# Mutating a nanobody against TusC

The nanobody studied here covers a patch of the protein TusC made up of a helical stretch and a long, proline-containing loop. Acidic side chains lie among nonpolar ones across this surface.

Target sequence: MKRIAFVFSTVPHGTAAGREGLDALLATSALTDELAVFFIADGVFQLLPGQKPDAVLARDYIATFKLLDLYDIEQCWVCAASLRERGLDPQTPFVVEATPLEADALRRELANYDVILRF

Starting nanobody: QVQLQESGGGLVQAGGSLRLSCAASERITDFAAMGWFRQGPGKEREFAAAIRGLGTRTYYADSVKGRFTISRDNDKNTVYLQMNSLKPDDTAVYYCAAQEYYYWGNDFPPSYFDYWGQGTQVTVSS

Backbone model:
């Protein structure tokens, strides 16, 4: 079974990429537990509460990330450098539990995966 | 409106045990975490224990690790704190608290908790 990394790297609004990534992640989690989620670059904004996707596109997009706990997706990582560059500090609340990793640890963790899907 | 109600406090001799309960008015699975804080005489409120998400991860202050166990019953919307091997230094008002969102540090400062109970007194005599 291939190990799959889901990498969210774009902002939560203005594109369908985050929704497509979340849909693929949830569908895949029903078939395997050998997966992980990574938030890097502008994708770190997807972790913030109160993000509302365009009302035309989706109402519950950000709330849907909370489903990761329900599907037992525990390998959830966030780039610490990306957080600092965007002024997000440990007082910043997240909608899901994500473990910050520095750049070298992040690259090592990604190297454990056979397939990398970017959103 | 979220309400948290503690019970189970009281007077106990050193070496004894108590079990605290915290009943929530909302589903406890909707919170990122629930936990217990305590405030002893002349001391600041300090973290004791927390349980995150659907109950897979627990956290303890060093001063209670190995003696206290946090747990929950999702069907009863209740979080428990089993306190064993109690010491006089454990004398405090114990508060139940809940977080709406996750914080990415490993600290549980009181400012990260959005909802609080009124507290229950635990007194451990020599």
């Amino acid at each position: 079974m291939k190990r799959i990394a889901f990498v969210f790297s774009t902002v939560p609004h203005g594109t369908a990429a985050g929704r497509e990534g979340l849909d693929a992640l949830l569908a895949t989690s029903a078939l395997t537990d050998e997966l992980a989620v990574f938030f890097i670059a502008d994708g770190v904004f997807q972790l913030l509460p109160g993000q509302k996707p365009d009302a035309v596109l989706a109402r519950d997009y950000i709330a849907t990330f909370k489903l990761l706990d329900l599907y037992d997706i525990e390998q959830c990582w966030v780039c610490a450098a990306s957080l600092r560059e965007r002024g997000l500090d440990p007082q910043t609340p997240f909608v899901v539990e994500a473990t910050p990793l520095e750049a070298d640890a992040l690259r090592r963790e990604l190297a454990n995966y056979d397939v990398i899907l970017r959103f | 409106q979220v309400q948290l109600q503690e019970s189970g406090g009281g007077l106990v001799q050193a070496g004894g045990s108590l079990r605290l309960s915290c009943a929530a008015s909302e589903r406890i699975t909707d919170f990122a975490a629930m936990g217990w804080f305590r405030q002893g005489p002349g001391k600041e409120r300090e973290f004791a224990a927390a349980i995150r998400g659907l109950g897979t991860r627990t956290y303890y202050a060093d001063s209670v690790k190995g003696r206290f166990t946090i747990s929950r019953d999702n069907d009863k919307n209740t979080v428990y704190l089993q306190m064993n091997s109690l010491k006089p230094d454990d004398t405090a008002v114990y508060y139940c608290a809940a977080q709406e969102y996750y914080y990415w540090g490993n600290d549980f400062p009181p400012s990260y908790f959005d909802y609080w109970g009124q507290g229950t007194q635990v007194t451990v005599s020599s």

Residues are numbered sequentially along each chain, without an antibody numbering scheme. All structures and effects on binding come from a computer model's assessment of the interface, and none is measured.

At the start, the binder's CDR2 loop lies against target Leu70 and Glu97, while the aromatic residues of CDR3 follow the target loop from Asp89 to Glu97. Each candidate mutates the best design so far and is compared with it.

## Candidate 1: Y102M and Y103E

Both mutations are in CDR3. Binder Tyr102 hydrogen-bonds to target Asp69, pairs its backbone with Phe94 and lies along Phe94 to Glu97. Its neighbour Tyr103 rests on target Gln91, Thr92 and Pro93.

The modelled interface deteriorates sharply, and no reliable pose emerges. Losing two broad rings probably removes central packing, and the new glutamate may be repelled by the acidic surface.

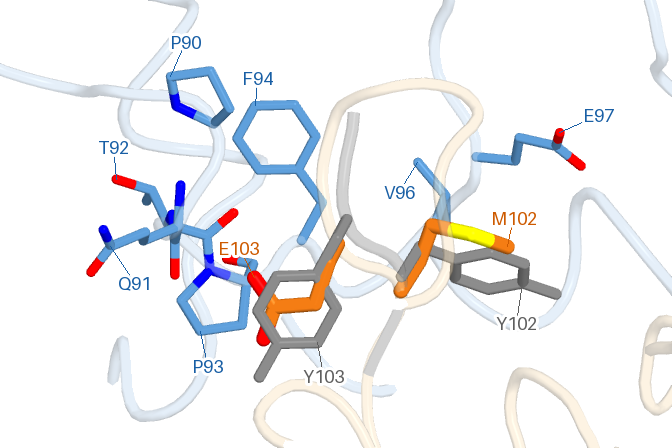
Y102M and Y103E laid onto the earlier pose near target Pro90 to Phe94, Val96 and Glu97, with old side chains gray, new ones orange and target residues blue. Dashes in these pictures mark polar contacts in a single prediction; the text goes by what most predictions agree on, which may be fewer bonds.

## Candidate 2: L54A and Y101F

Binder Leu54, in CDR2, touches target Leu70. Tyr101, in CDR3, sits against target Pro49, Pro93 and Val95.

The pair is predicted to be tolerated, with no gain, so the starting design stays. Ala54 still reaches Leu70, Phe101 keeps both prolines but loses Val95, and binder Arg52 gains a salt bridge to target Asp69. The ring at 101 seems to matter more than its hydroxyl.

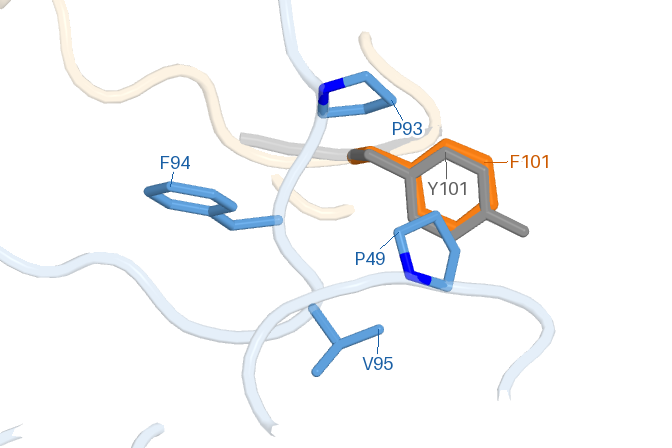
Y101F beside target Pro49, Pro93, Phe94 and Val95.

## Candidate 3: Y101T and Y103K

These mutations replace the binder tyrosines that flank target Pro93, with Tyr101 also reaching Pro49 and Val95, and Tyr103 reaching Gln91 and Thr92.

Predicted affinity falls steeply, and the binder cannot be placed with confidence. Aromatic faces stack well against proline, which neither a short threonine nor a flexible lysine is likely to imitate.

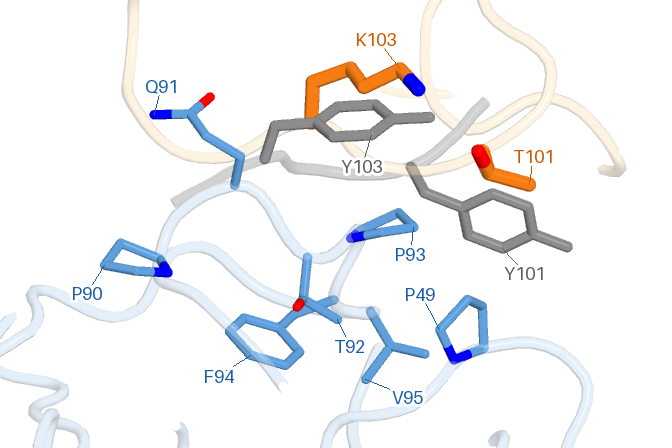
Y101T and Y103K with target Pro49 and Pro90 to Val95.

## Candidate 4: T56D and R57G

In CDR2, Thr56 has no stable contact, while Arg57 forms a salt bridge with target Glu97.

The change is predicted to be harmful and leaves the pose uncertain. Removing a positive charge and adding a negative one plausibly suits this acidic region poorly, though glycine could also loosen the loop.

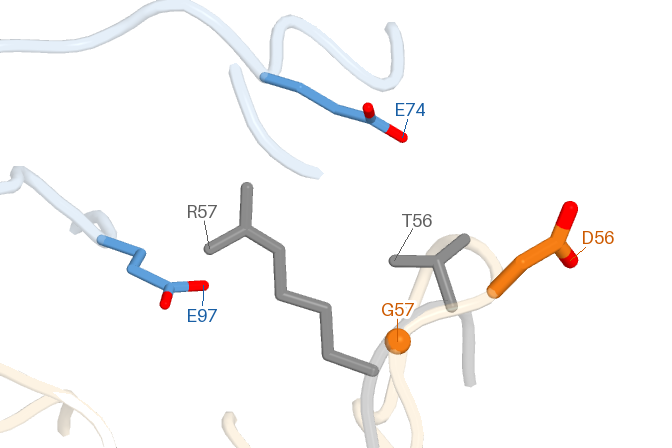
T56D and R57G near target Glu74 and Glu97.

## Candidate 5: D107R and P109D

Binder Asp107 and Pro109 lie in CDR3, and neither makes lasting contact with TusC.

The modelled interface improves greatly, making this the best design so far, and both mutations are carried forward. Arg107 forms a salt bridge with target Glu97, while Asp109 stays off the target. Binder Arg52 also pairs with Asp69, and Leu54 reaches Lys66. The charge reversal near Glu97 is the likeliest explanation, but replacing the proline may help by reshaping the loop.

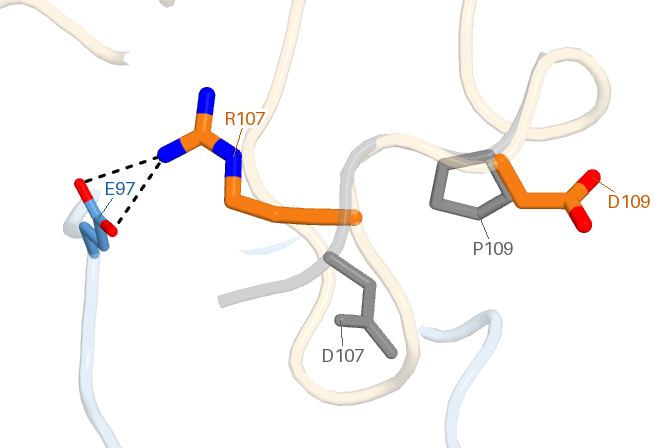
D107R and P109D near target Glu97, with the previous binder laid onto the new pose.

## Candidate 6: L54S and W104Q

Binder Leu54 now touches target Lys66, Asp69 and Leu70. Trp104, in CDR3, nestles among target Leu83, Leu88, Asp89, Pro90, Phe94 and Pro100, and hydrogen-bonds to the Asp89 backbone.

Predicted affinity falls. Ser54 retains only Asp69, while Gln104 touches Pro90, Phe94 and Pro100 without the hydrogen bond. Backbone hydrogen bonds from binder Thr29 to Lys66 and Thr56 to Asp72 also disappear. Both sites lose nonpolar contact, so either could be responsible.

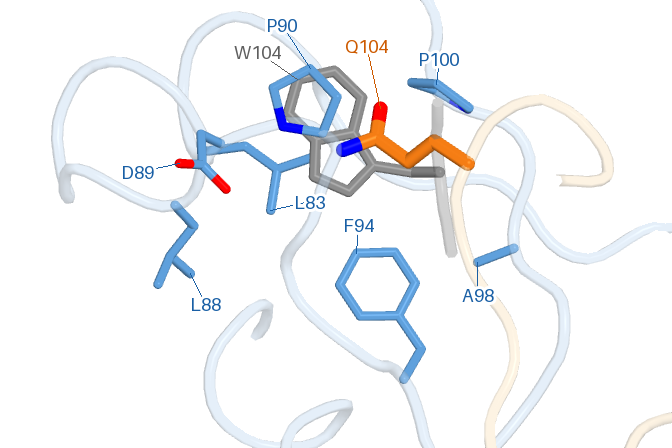
W104Q among target Leu83, Leu88, Asp89, Pro90, Phe94, Ala98 and Pro100.

## Candidate 7: E100N and W104Q

Here the replacement of Trp104, in its largely nonpolar pocket, accompanies a mutation of CDR3 residue Glu100, which has no steady partner on the target.

This combination is predicted to be advantageous and becomes the best design so far. Gln104 hydrogen-bonds to the Asp89 backbone and touches Pro90 and Phe94. Asn100 makes no stable contact, but binder Phe31 gains a backbone hydrogen bond to target Lys66.

Several contacts are lost, so packing does not readily explain the gain. Removing a negative charge may ease repulsion from the target. The result also shows that the model can accept glutamine at 104, which casts suspicion on Ser54 in candidate 6.

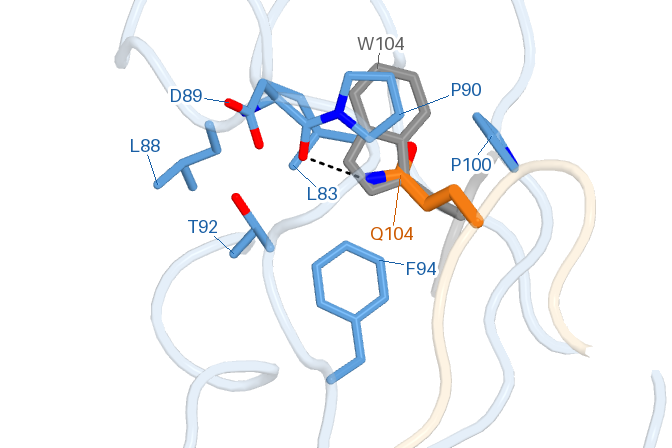
W104Q with target Leu83, Leu88, Asp89, Pro90, Thr92, Phe94 and Pro100.

## Candidate 8: T29L and L54S

Binder Thr29, in CDR1, makes a backbone hydrogen bond to target Lys66. Leu54 lies against the same helical stretch, at Lys66, Asp69 and Leu70.

The modelled interface deteriorates. Leu29 only grazes Leu70, Ser54 loses Lys66, and the backbone hydrogen bonds of binder Phe31 and Thr56 vanish. Gln104 gains a backbone bond to Pro90, but the hold on the helix appears weaker.

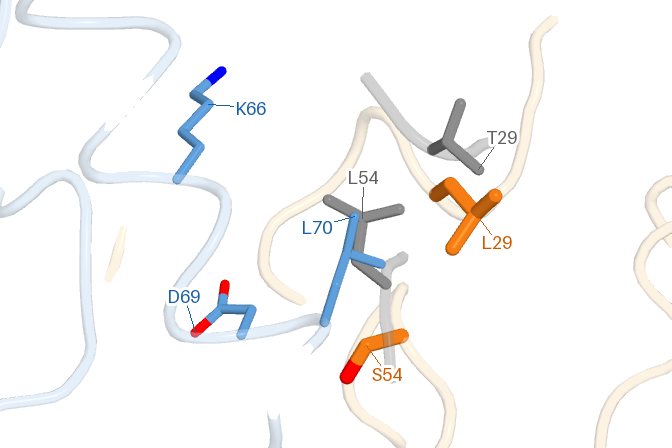
T29L and L54S beside target Lys66, Asp69 and Leu70.

## Candidate 9: L54S and Q99L

The helix contact Leu54 is mutated together with Gln99, a CDR3 residue that does not consistently touch TusC.

The pair is predicted to be severely damaging. Ser54 keeps only Asp69, and Leu99 finds no partner. Binder Thr56 loses its hydrogen bonds to target Asp72, and Phe31 its bond to Lys66. A small polar residue at 54 may seat CDR2 less securely.

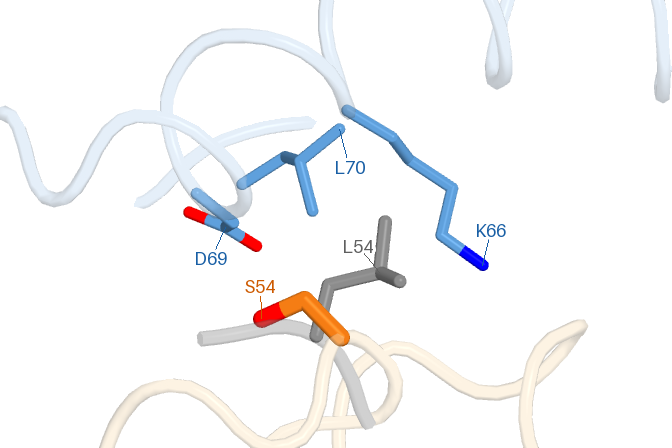
L54S with target Lys66, Asp69 and Leu70.

## Candidate 10: I28T and L54S

Binder Ile28, in CDR1, has no regular target contact, whereas Leu54 spans Lys66, Asp69 and Leu70.

Predicted affinity drops. Thr28 remains unengaged, Ser54 touches only Leu70, and binder Arg57 switches its salt bridge from Glu74 to Glu97. Serine has now accompanied a loss with each of four different partners, which points to it as the common cause.

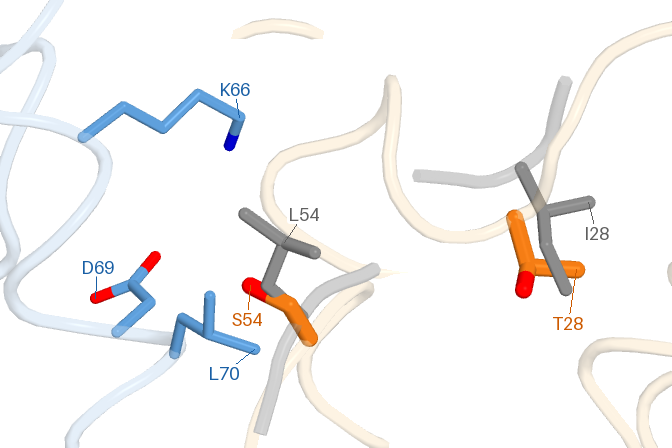
I28T and L54S, with target Lys66, Asp69 and Leu70.

## Candidate 11: L54F and Y103L

This candidate puts a ring in place of binder Leu54, against the helix, and removes the ring of Tyr103 from target Gln91 to Pro93.

The modelled interface deteriorates greatly, leaving no dependable pose. Phenylalanine might crowd the helix, but earlier losses involving Tyr103 suggest that its replacement could be enough.

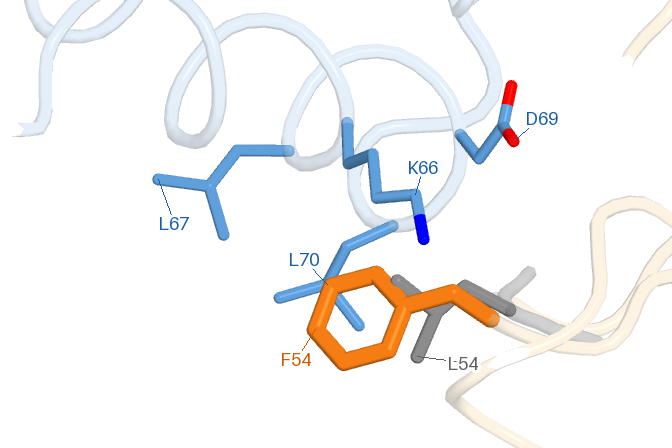
L54F beside target Lys66, Leu67, Asp69 and Leu70.

## Candidate 12: T29L and Q99L

Two mutations seen earlier are combined, this time with Leu54 intact. Binder Thr29 bonds through its backbone to target Lys66, and Gln99 has no stable contact.

Together they are predicted to be harmless, though they bring no benefit and are not kept. Leu29 just brushes Lys66, and Leu99 stays clear of the target. This strengthens the inference that L54S drives the losses in candidates 8 and 9.

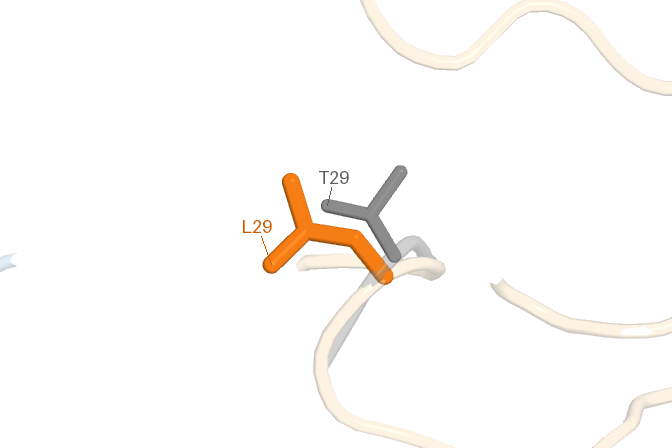
T29L, with no target residue near enough to be drawn.

## Candidate 13: R107Y and Y112H

In CDR3, Arg107 forms its salt bridge with target Glu97, and Tyr112 leans on target Gln91.

The mutations are predicted to be damaging. Tyr107 makes no lasting contact, while His112 hydrogen-bonds to Gln91. Since position 112 stays engaged, the missing salt bridge is the more likely cause, in line with candidate 5.

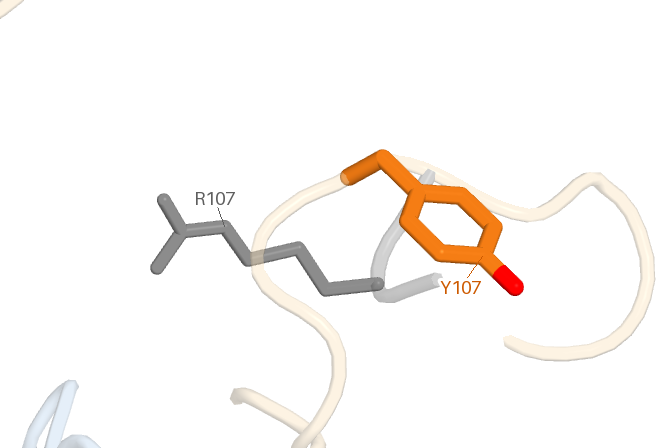
R107Y, with the previous binder laid onto the new pose and no target residue close enough to show.

## Candidate 14: R52K and Y59E

In CDR2, Arg52 forms salt bridges with both target Asp69 and Glu97. Tyr59 lies against Glu97 and hydrogen-bonds to it.

Predicted affinity falls. Lys52 pairs only with Glu97, and Glu59 brings a like charge close to that same residue. Binder Arg57 picks up salt bridges to Asp69 and Glu97, but contacts with Lys66 and Asp72 are lost. Repulsion and lysine's smaller charged group may both contribute.

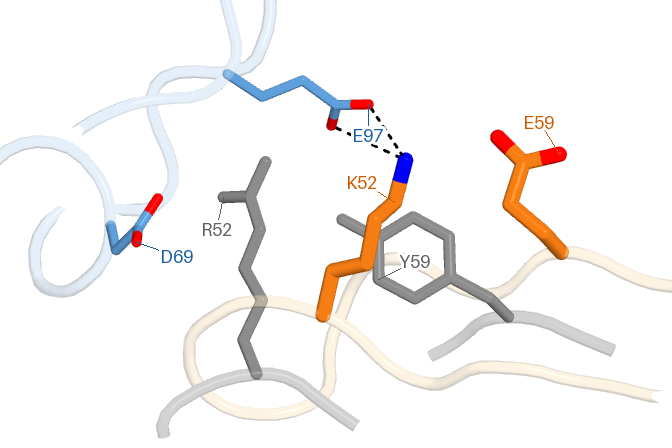
R52K and Y59E near target Asp69 and Glu97.

## Candidate 15: R52M and Y59N

The same binder residues, Arg52 between Asp69 and Glu97 and Tyr59 beside Glu97, now receive uncharged replacements.

The change is predicted to be very harmful. Met52 touches Asp69 but cannot form a salt bridge, Asn59 has no steady contact, and binder Arg57 loses its bridge to Glu74. The larger loss than in candidate 14 suggests that positive charge at 52 matters, although position 59 differs too.

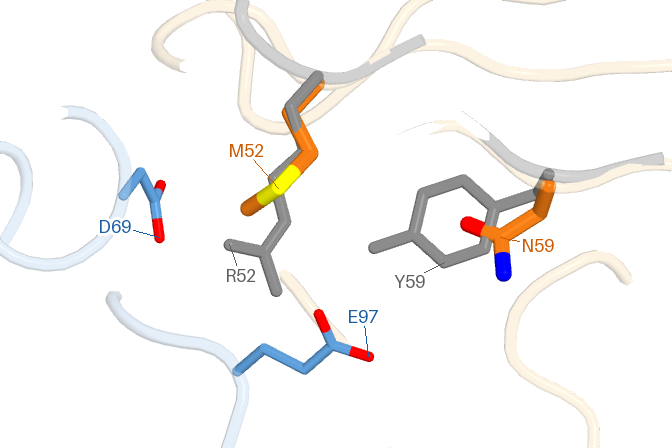
R52M and Y59N near target Asp69 and Glu97.

## Candidate 16: Y103Q and Q104W

Binder Tyr103 covers target Gln91 to Pro93. Gln104, which bonds to the Asp89 backbone and touches Pro90 and Phe94, reverts to tryptophan.

Predicted affinity plunges, and the model settles on no convincing pose. Tryptophan fits at 104 in earlier designs, so the loss of Tyr103 is the stronger suspect.

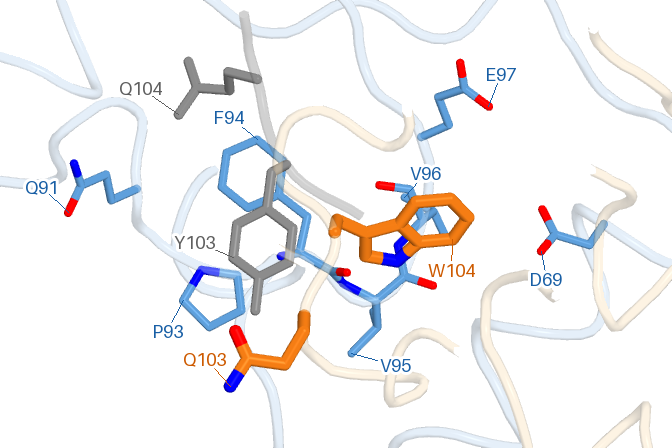
Y103Q and Q104W laid onto the earlier pose, with target Asp69, Gln91 and Pro93 to Glu97.

## Candidate 17: G55Y and Y103M

Binder Gly55, in CDR2, only skims target Asp69, Leu70 and Asp72, while Tyr103 lies on Gln91 to Pro93.

The modelled interface deteriorates heavily, and the binder's placement is again uncertain. Methionine probably cannot reproduce the flat face of tyrosine, and a large residue at 55 may crowd the target or strain the turn.

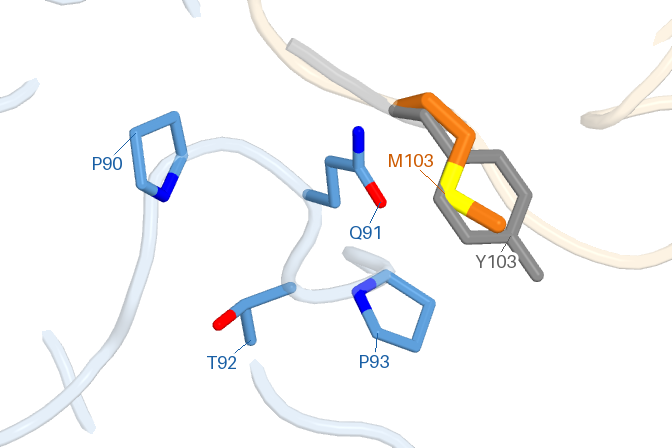
Y103M beside target Pro90, Gln91, Thr92 and Pro93.

## The best design and what TusC asks of a binder

The best design overall is candidate 7, carrying E100N, W104Q, D107R and P109D. Its predicted binding is far better than that of the starting nanobody, although the modelled interface is only moderately confident.

Final sequence: QVQLQESGGGLVQAGGSLRLSCAASERITDFAAMGWFRQGPGKEREFAAAIRGLGTRTYYADSVKGRFTISRDNDKNTVYLQMNSLKPDDTAVYYCAAQNYYYQGNRFDPSYFDYWGQGTQVTVSS

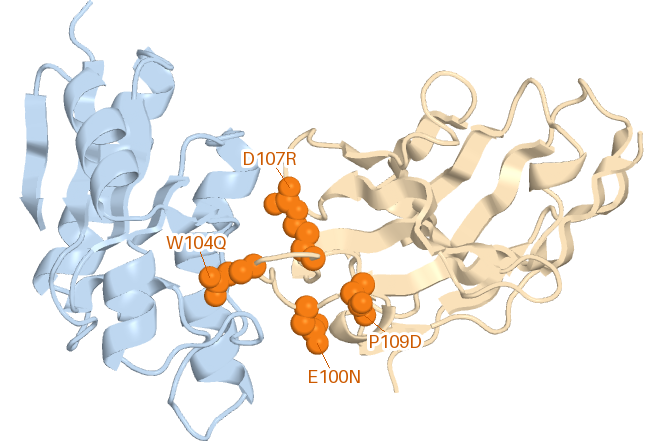
The final complex, with TusC pale blue, the binder pale orange and the side chains that differ from the start as orange spheres.

The predictions favor an aromatic run at binder positions 101 to 103, laid along the target loop around Pro93. Position 101 accepts phenylalanine, while Tyr102 supplies both packing and hydrogen bonds. Every candidate replacing Tyr103, whether with a charged, polar or aliphatic residue, suffers a large predicted loss, though none changes it alone. Position 104 accommodates tryptophan or glutamine, each able to bond to the Asp89 backbone.

They also favor positive charge facing the target's acids: Arg52 between Asp69 and Glu97, Arg57 near Glu74, and Arg107 at Glu97, which Tyr59 also holds. Against the helix, leucine suits position 54, and alanine is tolerated in the starting design. Thr56 bonds to Asp72 and the CDR1 backbone to Lys66.

The changes the predictions discourage are serine at 54, acidic residues at 56 or 59, removal of those arginines, and loss of the central aromatic rings. Because all mutations come in pairs, these preferences for single positions remain inferences.